# A nanobody against a TIGR03757 family protein

The target, a TIGR03757 family integrating conjugative element protein from Betaproteobacteria: MLMHKPTTESNRQLARARRMPWLAGWILAASVHAQPASTDLYRGITKVEVFANSAMVITGGEPLRYQLAIYRLDALKNVEAAINQRLPKTEAAARAYFQANQAEIKKQITPHVLSAANGIALARHYKIDRLPAIVVDGANVIYGVPDVPQALALVQQHRAAAAKR

The starting nanobody: EVQLVESGGGVVQPGGSLRLSCAASGFTISKYFLYWYRQAAGIERELIAAILTSGFTAHVDSVKGRFTISRDNSENTMYLQMNSLRAEDTGLYYCATDNVSRGPLDNYYWGQGTLVTVSS

In silico complex, binder last:
């Protein structure tokens, strides 16, 4: 696990100038006997961004405790497949259905399309090179850990080690 | 070889219009998801608009009603029509595509960008 000391970021999603100069932002998966004090698991955690495909089960996200975003990088294909599934089978009926329902379809799917496309750009920004990946506070990247509390424990362990240096 | 080349940037007054082009070579744009992103100084790239293989389009709220993504499959070119430009639209504009024949993480091609400056 390679981690920086966490930064105290504002709640802005457009965090400025936070770069991870890492060419190797990865970890070995850790089975951890971390024993955080009572609330230490969440200390200083403000934003958690998860990158995955649709087949991966991501567990333990707590959006009441921090900003949580889960980006499924294959999501645009899934959105397009879901649209096609709802269309009538003939081209003429599909065209009529789409024309009659265009505004409602656009309203339902636009947030999902934009979220997925934003996730792709963020994955490139963080130089994510394998899945799953969990980015904590725009700085610490944890690979191969699909359980969010486990990823946070690794971040706290890393932060504790960095503080002793 | 896959290439994306943006053009059409320039200097324009607030309220003005520009049309950006993204000419693609080495692949057929109708088979891929296509995007416009922009990057202001000191800020990470932000999504502006997307167009799916089906032709469905989506725009972020900050440009909705002012910017329109489109494509011309016969010219293998994507466009961004930008109207009612504001100073905050200043930045370097990139087109991008995913290449689904590669893995999902490092399969995006980006152009070099075209600069849009909105100044009074």

The site is mostly helical, covering the target's L76 to N84 and F98 to R124, with loops at L73 and around I128. Numbering is sequential along each chain and follows no antibody scheme. All structures and binding outcomes here are computed predictions, not measurements. Each step mutates the parent, the best design so far.

## CDR1 and the target's L76

Is the F33M and Y35F variant a gain, a loss or neutral for binding?

Neutral, by prediction, so the parent stays. M33 keeps phenylalanine's contact with target L76 and trades K77 for E80, while F35 rests on target L76 and A117 as the tyrosine does. The pose shifts, and binder S54 loses its hydrogen bonding to target E80. Greasy replacements seem enough to cover L76.

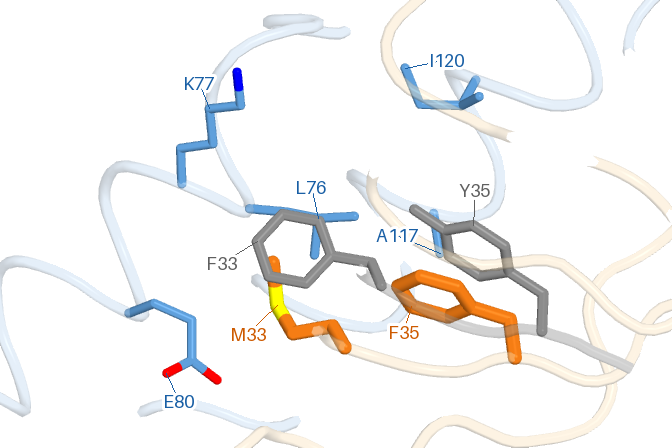
F33M and Y35F, with old side chains gray, new ones orange, and target L76, K77, E80, A117 and I120 blue. Only one of the repeated predictions is pictured each time, with dashes for its possible hydrogen bonds; the text goes by what most predictions agree on, which may be fewer bonds.

## CDR2 and CDR3 across the site

In which direction do F56V and L105Y shift affinity?

Downward; predicted affinity drops, and neither is kept. Binder F56 lies against target K106, I109 and V113, whereas the smaller valine meets F98 and I109 in a shifted pose. Y105 keeps leucine's contact with target I128 and adds L73, A123 and D129. Wider contact need not mean a better fit, though either mutation could be responsible.

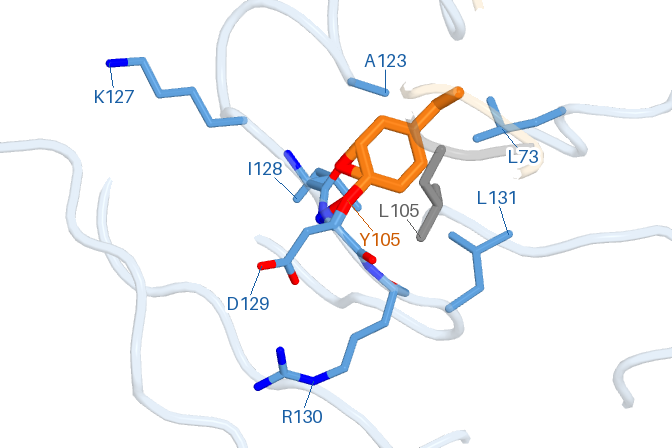
L105Y beside target L73, A123 and the stretch from K127 to L131.

Are A50D and T57W an upgrade over the parent?

No, they are a large predicted downgrade and are dropped. In the parent, A50 only grazes target V113, and T57 grazes target K106. The variant cannot be placed reliably, so its contacts are unknown. A charge near a hydrophobic surface could be costly, as could the bulk of tryptophan.

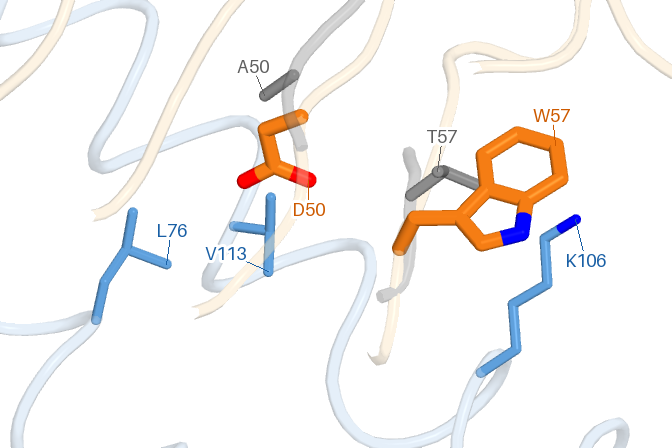
A50D and T57W with target L76, K106 and V113.

Would T57Q and V100P make this nanobody worse or better at binding?

Better, as modelled, and the variant becomes the parent. Before and after, binder position 57 just brushes target K106 and position 100 just brushes target K77, so these contacts do not explain the gain. The pose shifts, and proline may restrain CDR3 in a useful shape, but neither mutation is tested alone.

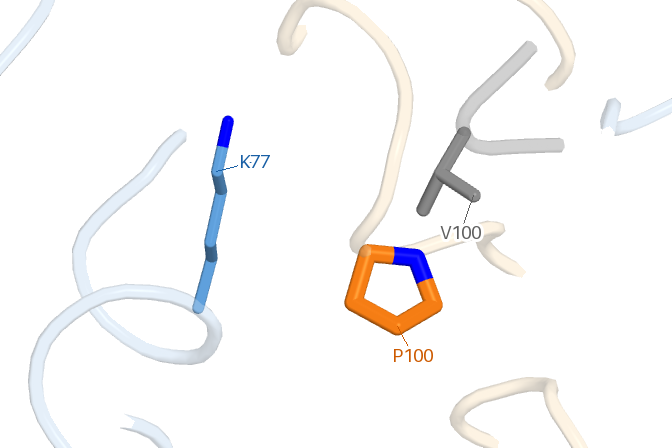
V100P near target K77, with the old binder laid onto the new pose.

What is the verdict on L52F and S101G?

Strongly detrimental in the prediction; the parent stands. Binder L52 sits among target L76, E80 and V113, while binder S101 has no lasting contact. The variant yields no trustworthy pose. A rigid ring may crowd the space leucine fills, or glycine may loosen CDR3.

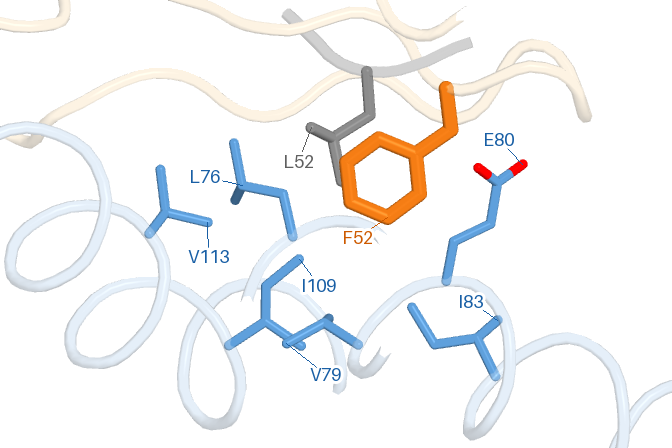
L52F among target L76, V79, E80, I83, I109 and V113.

At a best estimate, do A58F and P104V strengthen, weaken or preserve binding?

They strengthen it greatly, by this prediction, and both enter the parent. Binder A58 touches target V113 and L114; phenylalanine keeps these and extends along the helix to K106 and T110. V104 retains proline's contact with target L73 and adds D74.

As the pose shifts, binder E44 meets target L122, binder R45 meets target A121, and binder L47 gains a backbone hydrogen bond with target N118. In exchange, binder L47 and V60 leave target L114, and binder Y35 leaves target A117. The ring plausibly covers surface that alanine cannot reach, although this step cannot divide the credit.

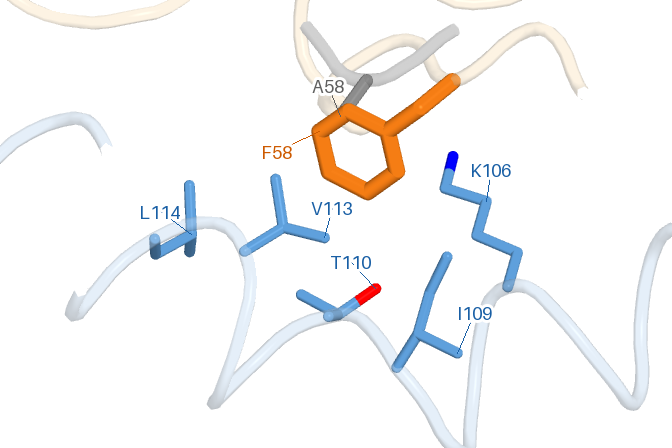
A58F against target K106, I109, T110, V113 and L114.

Do H59Q and L105K count as a gain, a loss or neutral?

A predicted loss, so neither carries forward. Binder H59 has a backbone hydrogen bond with target K106, and binder L105 nestles against the target loop from I128 to L131. Neither replacement holds a steady contact. The pose moves, and binder E44 parts from target L122 and H125. Losing either the bond or the loop packing could account for the result.

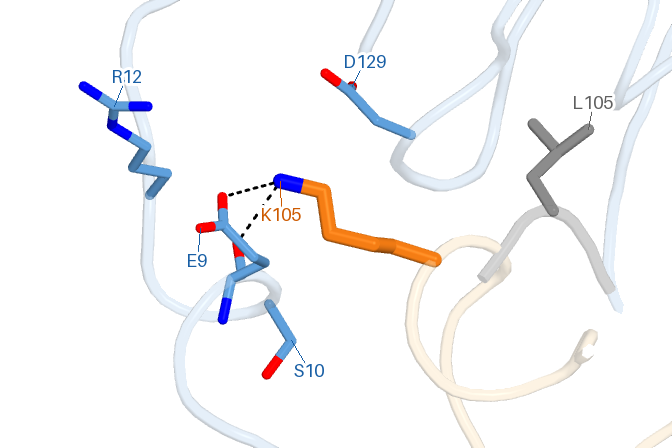
L105K with target E9, S10, R12 and D129, the old binder laid onto the new pose.

## The target's T110 helix and I128 loop

Which way does F58Q move affinity?

Sharply downward, as computed, and the parent keeps F58. Glutamine still touches target K106 and V113 and forms a hydrogen bond with T110, but gives up L114. The framework contacts of binder R45 with target A121 and binder L47 with target N118 also go. A polar bond apparently cannot replace a broad hydrophobic ring here.

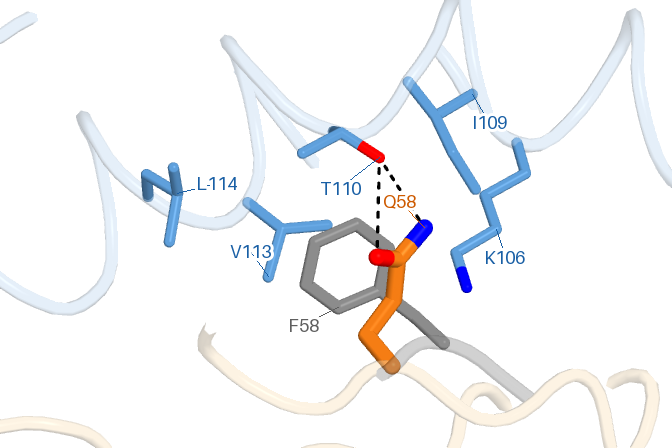
F58Q beside target K106, I109, T110, V113 and L114.

Does L105D improve on the parent?

No, it is a large modelled downgrade and is set aside. Leucine lies along target I128, D129, R130 and L131, whereas aspartate only skims D129. The same R45 and L47 framework contacts disappear. Aspartate offers little nonpolar surface, and its charge may be unwelcome beside the target's own aspartate.

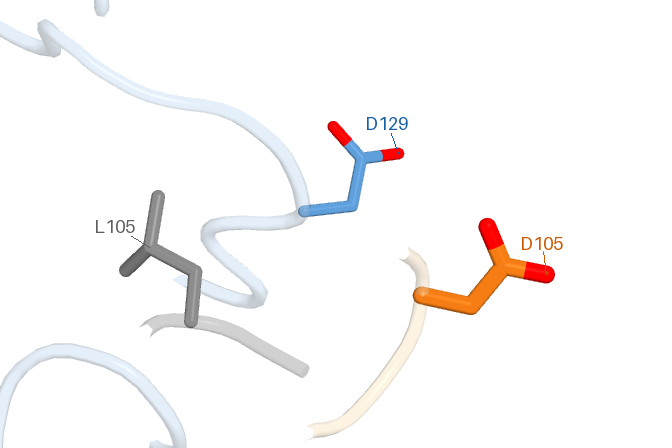
L105D near target D129, with the old binder laid onto the new pose.

Would binding be better or worse with S54T and F56L?

Much worse, by prediction, so the parent is unchanged. T54 reproduces serine's hydrogen bonding to target E80 and its packing on E80 and F98. In this parent, F56 touches target F98, Q102, I105 and I109; leucine keeps only F98 and I105, and framework contacts with target N118, A121 and L122 are lost. The missing ring is the likelier cause, though it is not isolated.

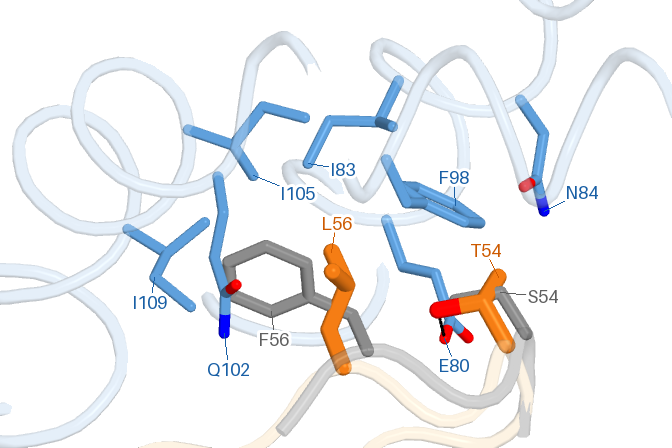
F56L and S54T with target E80, F98, Q102, I105 and I109.

How does L105R fare?

It is predicted to be strongly detrimental, and L105 stays. Arginine gives up leucine's packing along the target loop and scarcely reaches D129, while binder E44 loses target L122 and H125. Since both charges fare poorly here, the loop seems to favor nonpolar packing despite its own charged residues.

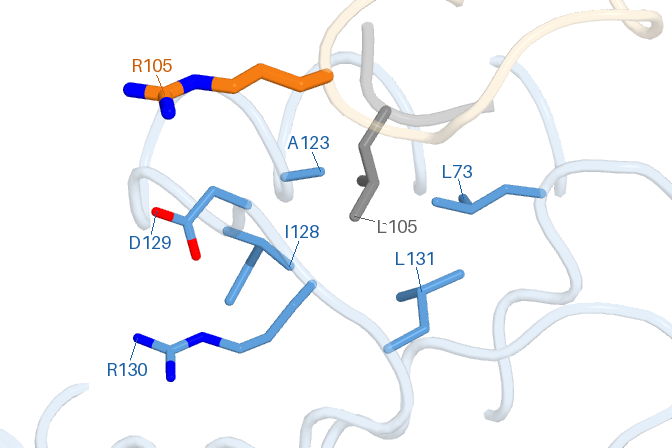
L105R beside target L73, A123 and I128 to L131.

## Around the target's E80 and K106

Is T53N expected to strengthen, weaken or preserve binding?

Preserve it, by this estimate, and the parent retains T53. Asparagine keeps the backbone hydrogen bond with target E80 but replaces threonine's side-chain bond with simple packing. Binder S54 stops packing against E80. The backbone interaction may matter more here than the choice between these small polar residues.

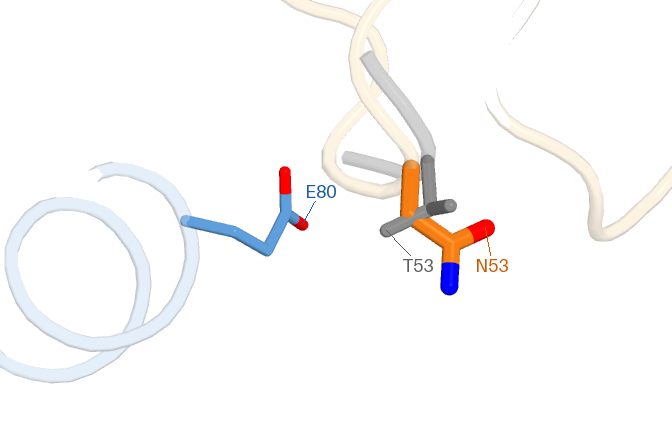
T53N next to target E80.

Gain, loss or neutral for F56R with Q57D?

A large predicted loss, and both are discarded. R56 forms a salt bridge with target E80 and touches I83 and F98, but abandons phenylalanine's contacts with Q102, I105 and I109. D57 swaps glutamine's backbone hydrogen bond with target Q102 for one with K106, adding a salt bridge there. The pose shifts, and binder E44 separates from target L122 and H125. The new charge pairs apparently fail to repay the lost packing.

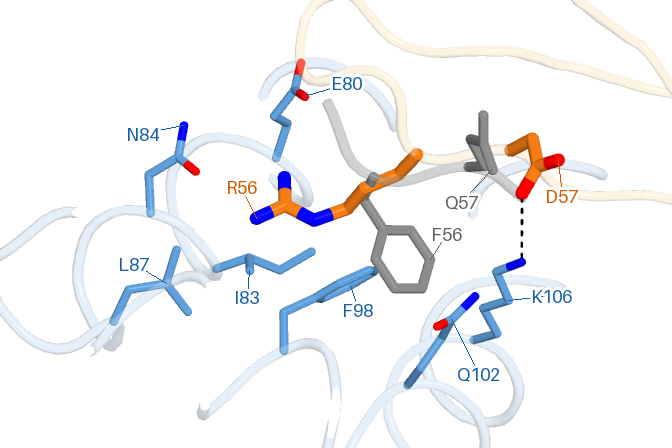
F56R and Q57D with target E80, I83, F98, Q102 and K106.

Where does F33Y send affinity?

Upward; predicted affinity rises, and this variant becomes the parent. Tyrosine preserves the ring's packing on target L76, K77 and E80 and adds a hydrogen bond to E80. Binder F58 also picks up target I109. The hydroxyl probably helps because it supplies a polar partner without sacrificing the existing fit.

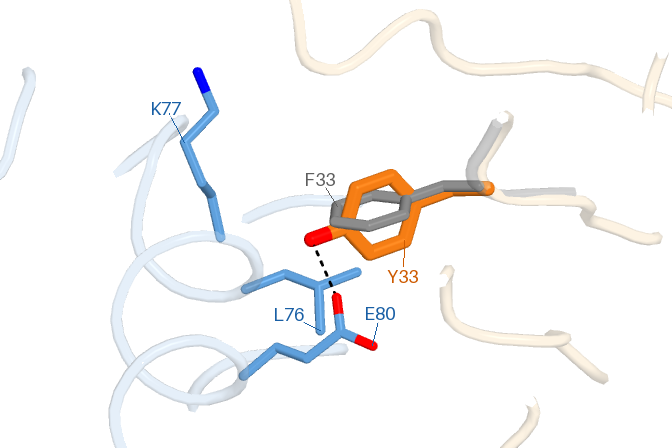
F33Y against target L76, K77 and E80.

Is F58H an upgrade for binding?

No, it is a large computed downgrade, so F58 remains. Histidine holds on to target T110, V113 and L114 but loses K106 and I109, and the framework again loses R45's packing and L47's backbone bond. A ring alone seems insufficient: histidine is smaller and more polar than phenylalanine.

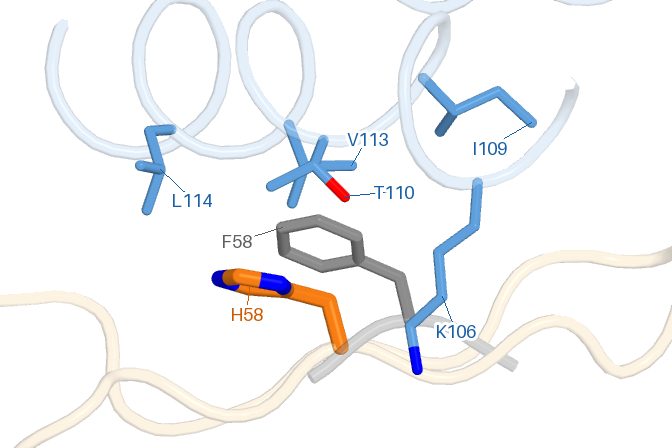
F58H beside target K106, I109, T110, V113 and L114.

## The whole interface

Which design comes out best?

The variant carrying F33Y, T57Q, A58F, V100P and P104V is predicted to bind far better than the start, with a confidently modelled interface.

Its sequence: EVQLVESGGGVVQPGGSLRLSCAASGFTISKYYLYWYRQAAGIERELIAAILTSGFQFHVDSVKGRFTISRDNSENTMYLQMNSLRAEDTGLYYCATDNPSRGVLDNYYWGQGTLVTVSS

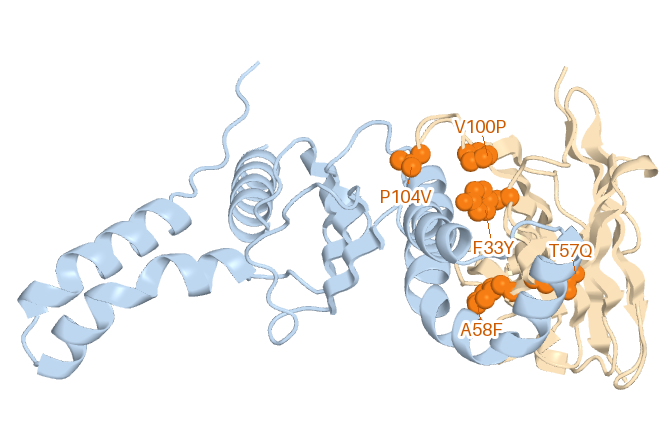
The final complex, with the target pale blue, the binder pale orange and side chains that differ from the start as orange spheres.

What does this target want from a binder?

The predictions favor hydrophobic packing at binder positions 58 and 105, where single mutations give the clearest evidence: phenylalanine along the target helix from K106 to L114, and leucine against the loop from I128 to L131. They also favor keeping binder F56 against target F98 and I109, and binder L52 against target L76, though that evidence comes from paired mutations. Binder Q57, P100 and V104 accompany gains without individual proof.

Around target E80, the preference is for hydrogen bond donors: tyrosine at binder position 33 and small polar residues at 53 and 54. The binder's framework contributes too, with Y37, E44, R45 and L47 meeting the target from A117 to L122.

The predictions argue against charge at binder position 105, against glutamine or histidine at 58, and against trading the ring at 56 for salt bridges. More tentatively, they discourage charge at 50 and bulky rings at 52 or 57. In this series, a new polar bond looks most useful when the packing around it survives.